Mutations in an antibody Fv against an oyster cystatin-A-like protein

Target, a cystatin-A-like protein from Ostreidae: MVEVLQRDIKRKLPNGYYAGKPLPQFDAISFRTQVDFGMNYFIKVKTAPEMYIHVKIHRDRSHVARVRGVQVDKTLTEPIQAF

Starting Fv, numbered sequentially along each chain: VH: QVQLQESGPGLVKPSETLSLTCTVSGGSISNSQYYWGWIRQPPGKGLEWIGSINSSGRTYYNPSLKSRVTISVDTSKNQFSLKMNSMTAADTAVYYCAREDPSVIDPLLPTFVFAFAYWGQGTLVTVSS VL: QSALTQPPSVSGAPGQRVAISCTGSSANIGNGNDVHWYQQLPRTAPKLLIYGDKNRPSGVPDRFSGSQSGTSASLVITGLQPEDEADYFCQSSDLSLKADVFGTGTKVTVL

Predicted structure:
């Protein structure tokens, strides 16, 4: 899911994230779910060595997925929380 | 196994307010993965969804009923409730409570669908003078 | 918004095949929303029969099958049994209204 939405996720990153360079990786590490007329997915994504973001994706009841938000400057061990 | 039971008056006078309660046993209403719904069925007719609520109080209502319906949750009592104002003879129906469950249909990309998997036995509410 | 349209009744002899249609609109089934089916035996609460168009809960026989195409869905009962005599309801969602919508119901009679 994060691979398909990678462009939409990157569009929500702050300007100059990773010095504006292409990200060396984009790996989903873990996720949590929350029911919200469909499903919210909160996903920890590794973007570079020791660099993580949390991504909120909503998949509606017609199975269309949309990026709803991105939180930057997360750590590997930082718990995923709803936003 | 989760069980749902409706309770409340079986007779309501026209223009008055219906109050029903659904008591949940064998499971917890505090579990945020579920929605808890009210569905009614006039005698000899089809099903009409009234509304649904989750443990945090987020609600969804049938637009045709929204102006006179309130659904609430009381997690300490493991209950959720329906209040419907301005009752008329057209509101005579069996009222069901039900739990809307997420079910996985694709484990690789966990994809969920949402259906009313558990129902109460229903309670008849008659609106009469 | 509107109820999903189902035929009021269908009938068949034991062992036969019956099909129940469920017709919606672009606001619900035609938008790709999932369709669920419920069986309501006489004087009982509805029971989930099919979820996510075609999936059967544990305990539902494989003679019940579901499908969806375009703005419509179908429930098929093969090998019709006397105990299948019941009302059947489809259900979907309307995303713009964030609402659930049920079908008008179909009575299956076993001859």
């Amino acid at each position: 899911m994060v691979e398909v939405l990678q462009r939409d996720i990157k569009r929500k990153l702050p300007n100059g994230y990773y010095a504006g360079k292409p990200l060396p990786q984009f790996d989903a590490i873990s996720f949590r779910t929350q029911v919200d007329f469909g499903m919210n997915y909160f996903i920890k994504v590794k973007t570079a060595p020791e660099m993580y973001i949390h991504v909120k994706i909503h998949r509606d009841r017609s199975h269309v997925a949309r990026v709803r938000g991105v939180q930057v400057d997360k750590t590997l061990t930082e718990p995923i929380q709803a936003f | 196994q989760v069980q749902l039971q409706e309770s409340g008056p079986g007779l309501v006078k026209p223009s008055e307010t219906l109050s029903l309660t659904c008591t949940v046993s064998g499971g917890s209403i505090s579990n945020s993965q579920y929605y808890w719904g009210w569905i009614r069925q006039p005698p000899g007719k089809g099903l009409e969804w009234i509304g649904s609520i989750n443990s945090s109080g987020r609600t969804y209502y049938n637009p045709s009923l929204k102006s006179r319906v309130t659904i609430s949750v009381d997690t300490s009592k493991n209950q959720f409730s329906l209040k419907m104002n301005s009752m008329t003879a057209a509101d005579t129906a069996v009222y069901y409570c039900a739990r809307e469950d997420p079910s996985v249909i694709d484990p690789l990309l966990p994809t969920f669908v949402f259906a009313f998997a558990y129902w109460g036995q229903g309670t008849l509410v008659t609106v009469s003078s | 918004q509107s109820a999903l349209t189902q035929p009021p009744s269908v009938s068949g002899a034991p062992g036969q095949r019956v099909a129940i249609s469920c017709t919606g609109s672009s606001a619900n089934i035609g938008n790709g929303n999932d369709v669920h089916w419920y069986q309501q035996l006489p004087r009982t609460a509805p029971k989930l029969l099919i979820y996510g168009d075609k999936n059967r809960p544990s305990g539902v026989p494989d003679r019940f099958s579901g499908s969806q195409s375009g703005t419509s869905a179908s429930l098929v009962i093969t090998g019709l049994q006397p105990e299948d005599e019941a009302d059947y309801f489809c259900q979907s969602s309307d995303l713009s209204l964030k609402a659930d919508v049920f079908g008008t119901g179909t009575k299956v009679t076993v001859l």

All structures here, and every gain, loss or tie, are computed estimates rather than measurements.

1. Heavy-chain N31S, S32N and T111D make the Fv more likely to bind, by the model. Heavy-chain T111 only rests against target H63, whereas aspartate hydrogen-bonds to it and forms a salt bridge with target R59. Heavy-chain N32 settles against target Q34 and makes a backbone-to-backbone hydrogen bond with V35, while heavy-chain Q33 gains hydrogen bonds to target T33. Heavy-chain position 31 has no lasting contact either way. An acid plausibly suits the basic patch, though no mutation is tested alone. This variant becomes the parent sequence.

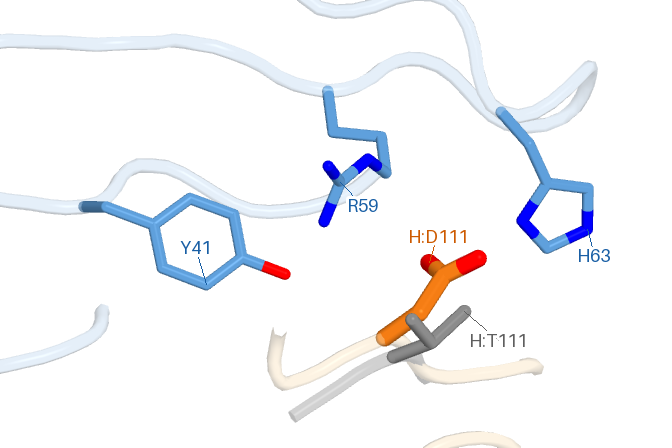
Heavy-chain T111D near target Y41, R59 and H63, with the old side chain gray, the new one orange and target residues blue. Only one of the repeated predictions is pictured each time, with dashes for its possible hydrogen bonds; some don't hold up in repeat predictions, and the text doesn't count them.

2. With heavy-chain E100Q and light-chain D34L and S93Y, the model rates binding far less likely. It finds no reliable placement for the variant. In the parent, heavy-chain E100 forms a salt bridge with target R61, and light-chain D34 and S93 hydrogen-bond to target H63 and R61, respectively. Removing acids and adding bulk probably disrupts this polar network.

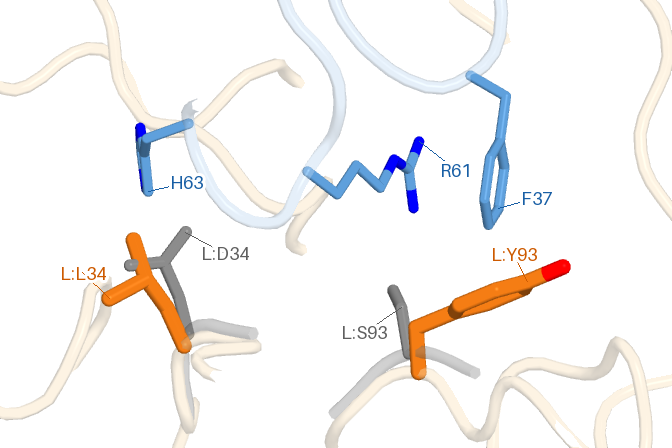
Light-chain S93Y and D34L, overlaid on the parent pose, with target F37, R61 and H63.

3. Heavy-chain F114Y with light-chain D34N and S93H is far less likely to bind, by the model, and its complex is uncertain. Heavy-chain F114 lies against target G38, M39 and R61, where an added hydroxyl may not fit. The light-chain mutations also alter hydrogen-bond partners of target H63 and R61, so the cause may be shared.

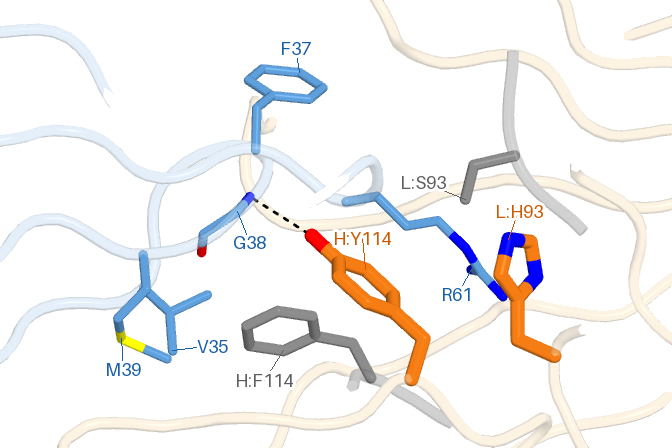
Heavy-chain F114Y and light-chain S93H with target V35, F37, G38, M39 and R61.

4. Heavy-chain A115V and light-chain N31D and N33D raise the modelled likelihood of binding. Light-chain D33 rests against target R61, which asparagine only grazes, and heavy-chain P102 gains contact with target M39. Light-chain D31 stays peripheral, heavy-chain V115 makes no lasting contact, and light-chain S93 loses its hydrogen bond to target R61. Extra negative charge near that arginine may help, as may a subtle adjustment of CDR-H3. All three mutations join the parent sequence.

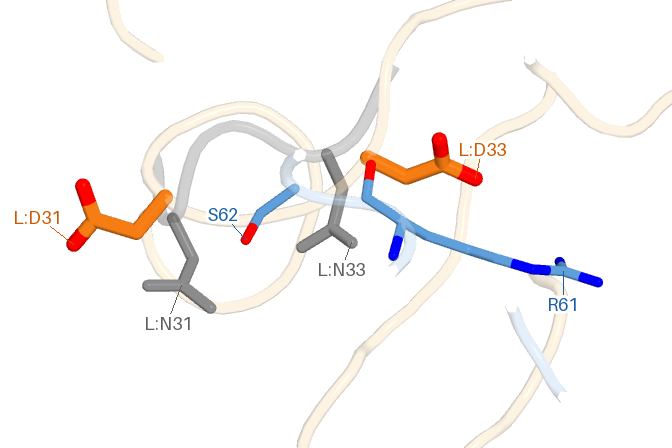
Light-chain N33D and N31D beside target R61 and S62.

5. Binding becomes much less likely in the model with heavy-chain Q33S, Y35K and F114H. No dependable complex emerges. In the parent, heavy-chain Q33 hydrogen-bonds to target T33, while heavy-chain Y35 and F114 cover target V35 and M39. Lysine and histidine are probably poorer partners for those nonpolar side chains, and serine may be too short to replace glutamine.

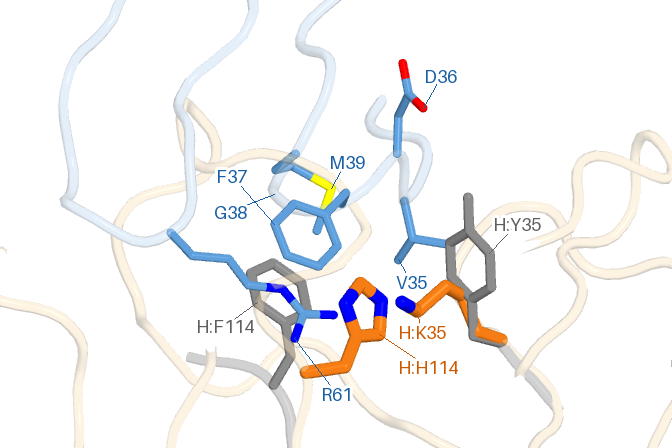
Heavy-chain F114H and Y35K, overlaid on the parent pose, with target V35 through M39 and R61.

6. Heavy-chain Y35A and D111E with light-chain D33N leave the Fv less likely to bind, by the model. Heavy-chain E111 still touches target R59 and H63 but loses the salt bridge and hydrogen bond, suggesting that length matters as well as charge. Heavy-chain A35 and light-chain N33 only brush target V35 and R61, respectively. Heavy-chain Q33 releases target T33, and new hydrogen bonds from heavy-chain N54 and S55 apparently do not compensate.

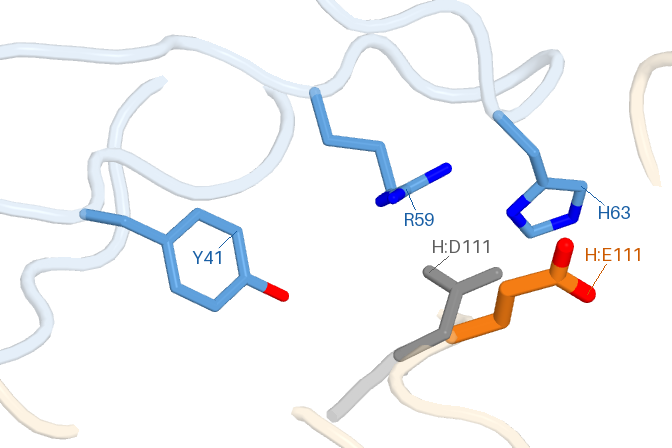
Heavy-chain D111E with target Y41, R59 and H63.

7. The trial of heavy-chain F112L with light-chain G32D and D94E gives a variant predicted to be far less likely to bind. Its position on the target is unresolved. Heavy-chain F112 sits against target M39 and Y41, sulfur-bearing and aromatic neighbors that may favor a ring over leucine. Both light-chain positions make only glancing contact in the parent, but could still contribute.

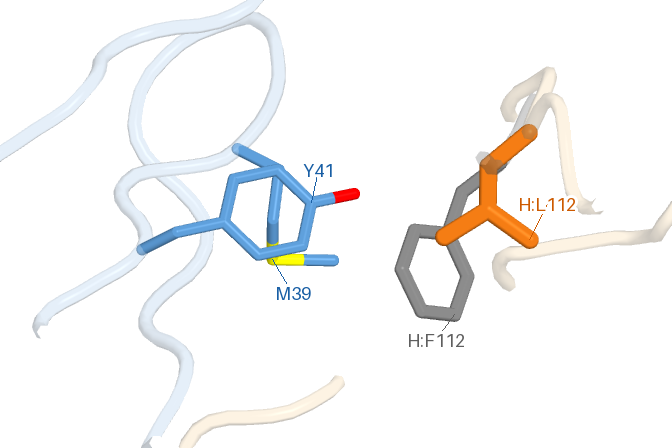
Heavy-chain F112L beside target M39 and Y41.

8. Heavy-chain D111S alone makes binding far less likely, by the model, and leaves no trustworthy pose. The parent's aspartate pairs with target R59 and hydrogen-bonds to H63. Since the designs with threonine or glutamate also trail their aspartate counterparts, albeit with other differences, a short acid seems the best match here.

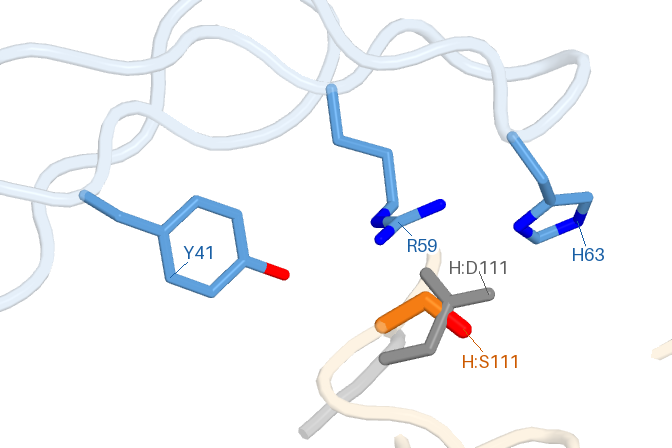
Heavy-chain D111S, overlaid on the parent pose, with target Y41, R59 and H63.

9. For heavy-chain Y34D and F112Y with light-chain D33Y, the predicted likelihood of binding falls sharply. Without a reliable complex, the parent offers the only clues. A hydroxyl on heavy-chain F112 could crowd target M39 and Y41, light-chain Y33 removes an acid beside target R61, and heavy-chain D34 brings charge near target V35.

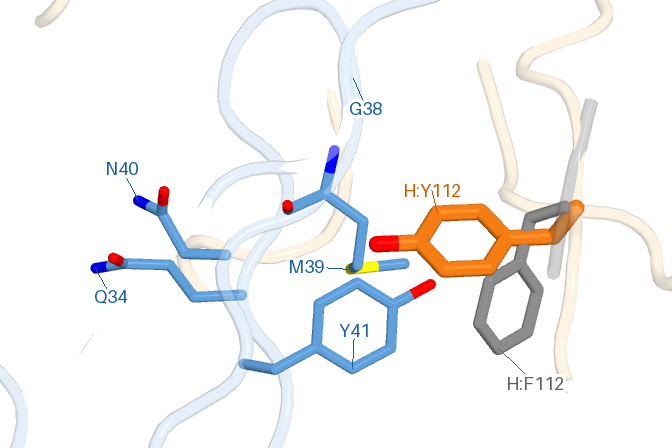
Heavy-chain F112Y, overlaid on the parent pose, with target Q34 and G38 through Y41.

10. Heavy-chain N54G and R58Y with light-chain D33G leave the Fv about as likely to bind, by the model. The salt bridge from heavy-chain R58 to target D36 disappears, heavy-chain G54 has no lasting contact, and light-chain G33 only skims target R61. New hydrogen bonds, from heavy-chain Y35 to the target F37 backbone and light-chain S93 to target R61, may offset these losses. The parent sequence is kept.

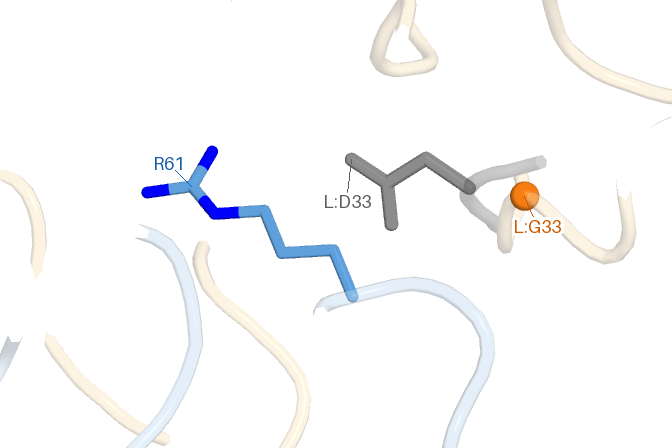
Light-chain D33G beside target R61.

11. Combining heavy-chain Y35K with light-chain D34N and S93T makes predicted binding much less likely. The model cannot settle on a complex. Lysine replaces the ring covering target V35, and asparagine neutralizes a hydrogen-bond partner of target H63, so either could be costly. Light-chain S93 makes little contact in the parent, though a branched threonine might crowd its surroundings.

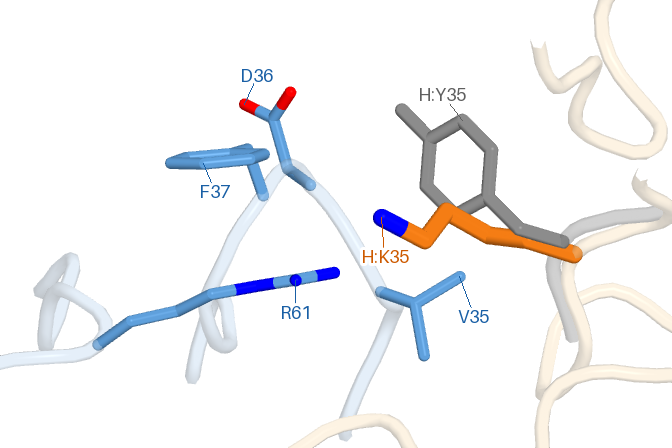
Heavy-chain Y35K, overlaid on the parent pose, with target V35, D36, F37 and R61.

12. An Fv carrying heavy-chain L109I and F114V and light-chain K98R is far less likely to bind, by the model, and cannot be placed with confidence. Valine probably cannot span target G38, M39 and R61 as phenylalanine does. Heavy-chain L109 is marginal to the interface, but light-chain K98 lies against target F37, so its replacement may also matter.

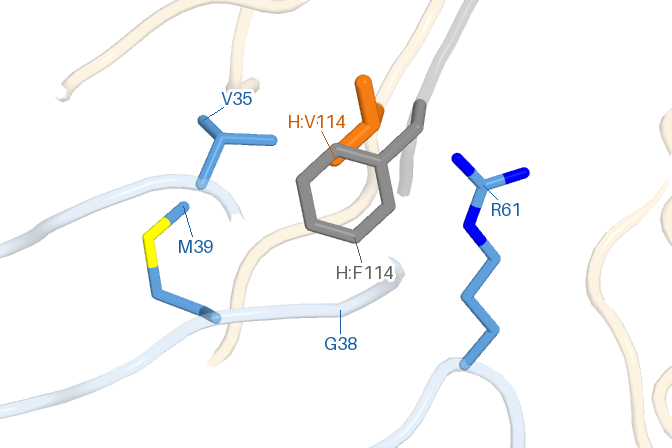
Heavy-chain F114V with target V35, G38, M39 and R61.

13. Heavy-chain F114Y, now with light-chain D34E and D94K, greatly lowers the modelled likelihood of binding. No convincing pose results. As in trial 3, both the ring against target M39 and a partner of target H63 change, so their effects remain entangled. Glutamate may overreach the histidine, while lysine reverses a charge near target F37.

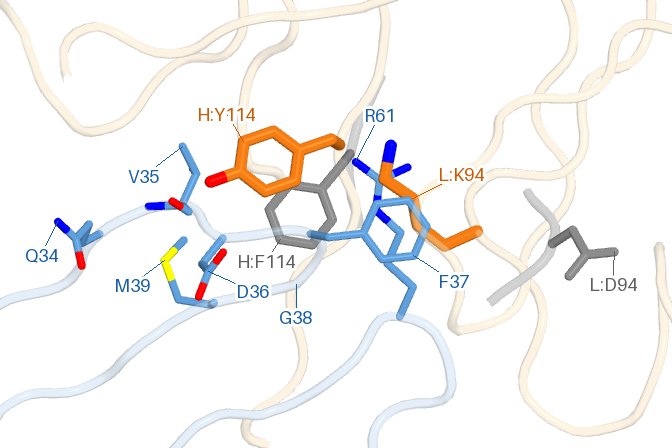
Heavy-chain F114Y and light-chain D94K, overlaid on the parent pose, with target Q34 through M39 and R61.

14. After heavy-chain Y34L and Y35H and light-chain D100S, the model finds binding far less likely and gives no dependable structure. Serine cannot keep the salt bridge from light-chain D100 to target R61, and histidine offers target V35 a smaller, more polar ring. Either loss could explain the result.

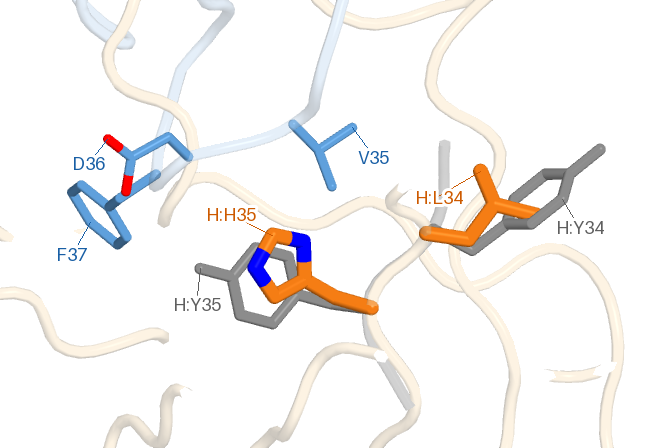
Heavy-chain Y35H and Y34L, overlaid on the parent pose, with target V35, D36 and F37.

15. Heavy-chain Y60L alone makes binding more likely, by the model. Leucine gives up tyrosine's hydrogen bond to target R61 but stays against target F37, which light-chain S93 now also contacts. A smaller nonpolar side chain may let that ring seat better. Heavy-chain D111 loses its salt bridge to target R59, suggesting that this bridge is not aspartate's whole contribution. Y60L enters the parent sequence.

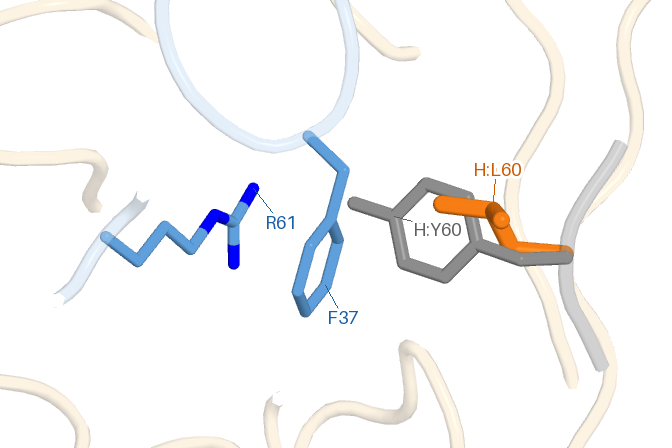
Heavy-chain Y60L beside target F37 and R61.

16. Heavy-chain Q33E with light-chain S93N and D94N is much less likely to bind, according to the model. The Fv shifts on the target. Heavy-chain E33 lies against target V35 instead of hydrogen-bonding to T33, heavy-chain N32 and Y35 move from target V35 to F37, and both mutated light-chain residues lose touch with target F37. The original alignment along the target strand appears preferable, though the trigger for the slip is unclear.

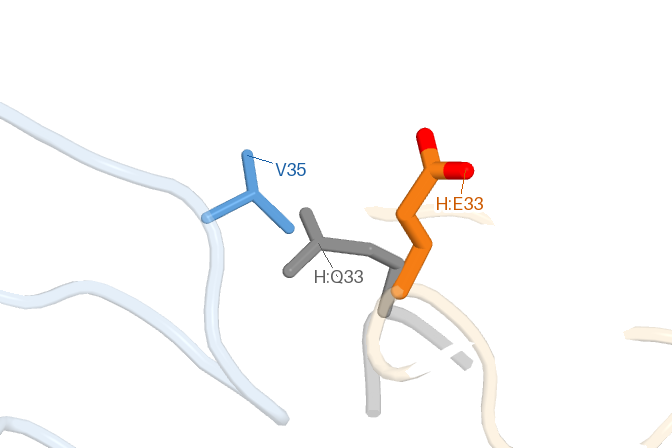
Heavy-chain Q33E near target V35, with the parent overlaid on the new pose.

17. With heavy-chain N32S, Y34L and R58I, the modelled likelihood of binding is essentially unchanged. Heavy-chain S32 lets go of target Q34 and V35, and the salt bridge to target D36 is lost. In possible compensation, heavy-chain L34 meets target V35, and heavy-chain Q33 moves its hydrogen bonds from target T33 to Q34 and the V35 backbone. The parent sequence is kept.

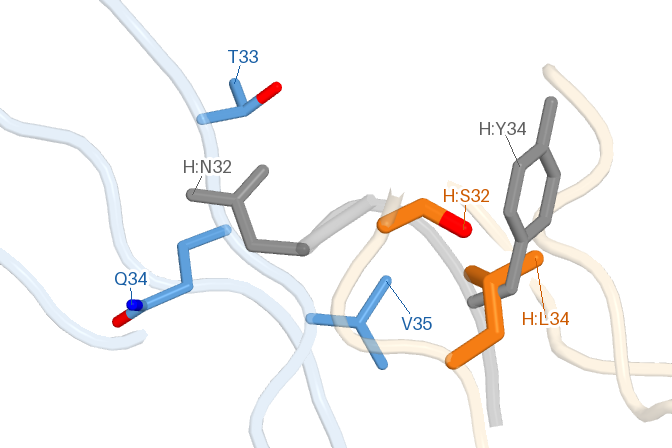
Heavy-chain N32S and Y34L with target T33, Q34 and V35.

The best design comes from trial 15 and carries heavy-chain N31S, S32N, Y60L, T111D and A115V with light-chain N31D and N33D. By the model, it is far more likely to bind than the starting Fv, and its interface is predicted with confidence.

Its sequence: VH: QVQLQESGPGLVKPSETLSLTCTVSGGSISSNQYYWGWIRQPPGKGLEWIGSINSSGRTLYNPSLKSRVTISVDTSKNQFSLKMNSMTAADTAVYYCAREDPSVIDPLLPDFVFVFAYWGQGTLVTVSS VL: QSALTQPPSVSGAPGQRVAISCTGSSANIGDGDDVHWYQQLPRTAPKLLIYGDKNRPSGVPDRFSGSQSGTSASLVITGLQPEDEADYFCQSSDLSLKADVFGTGTKVTVL

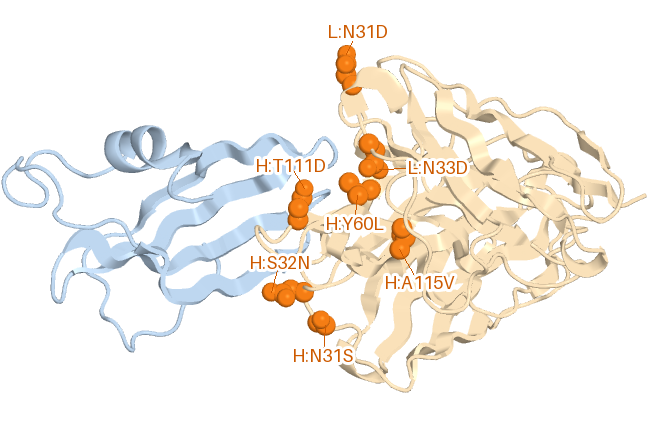
The final complex, with the target pale blue, the Fv pale orange and side chains that differ from the start as orange spheres.

The predictions favor a binder that surrounds target R61 and H63 with acids. Heavy-chain E100 and light-chain D100 form salt bridges with the arginine, with light-chain D33 alongside, while heavy-chain D111 and light-chain D34 hydrogen-bond to the histidine. Nearby they favor nonpolar cover: heavy-chain L60 on target F37, heavy-chain F112 and F114 around target M39, heavy-chain P110 on target F31 and Y41, and heavy-chain Y35 on target V35. Only heavy-chain D111 and L60 are supported by single mutations; the rest is inferred from contacts and combined changes.

The amides of heavy-chain N32 and Q33 line the target strand from T33 to V35, although heavy-chain N32, like R58, can be replaced in some combinations at little predicted cost. The predictions argue against serine at heavy-chain position 111, and against combinations that neutralize or lengthen the acids bonded to target R61 and H63 or replace heavy-chain Y35, F112 or F114, even with another aromatic residue.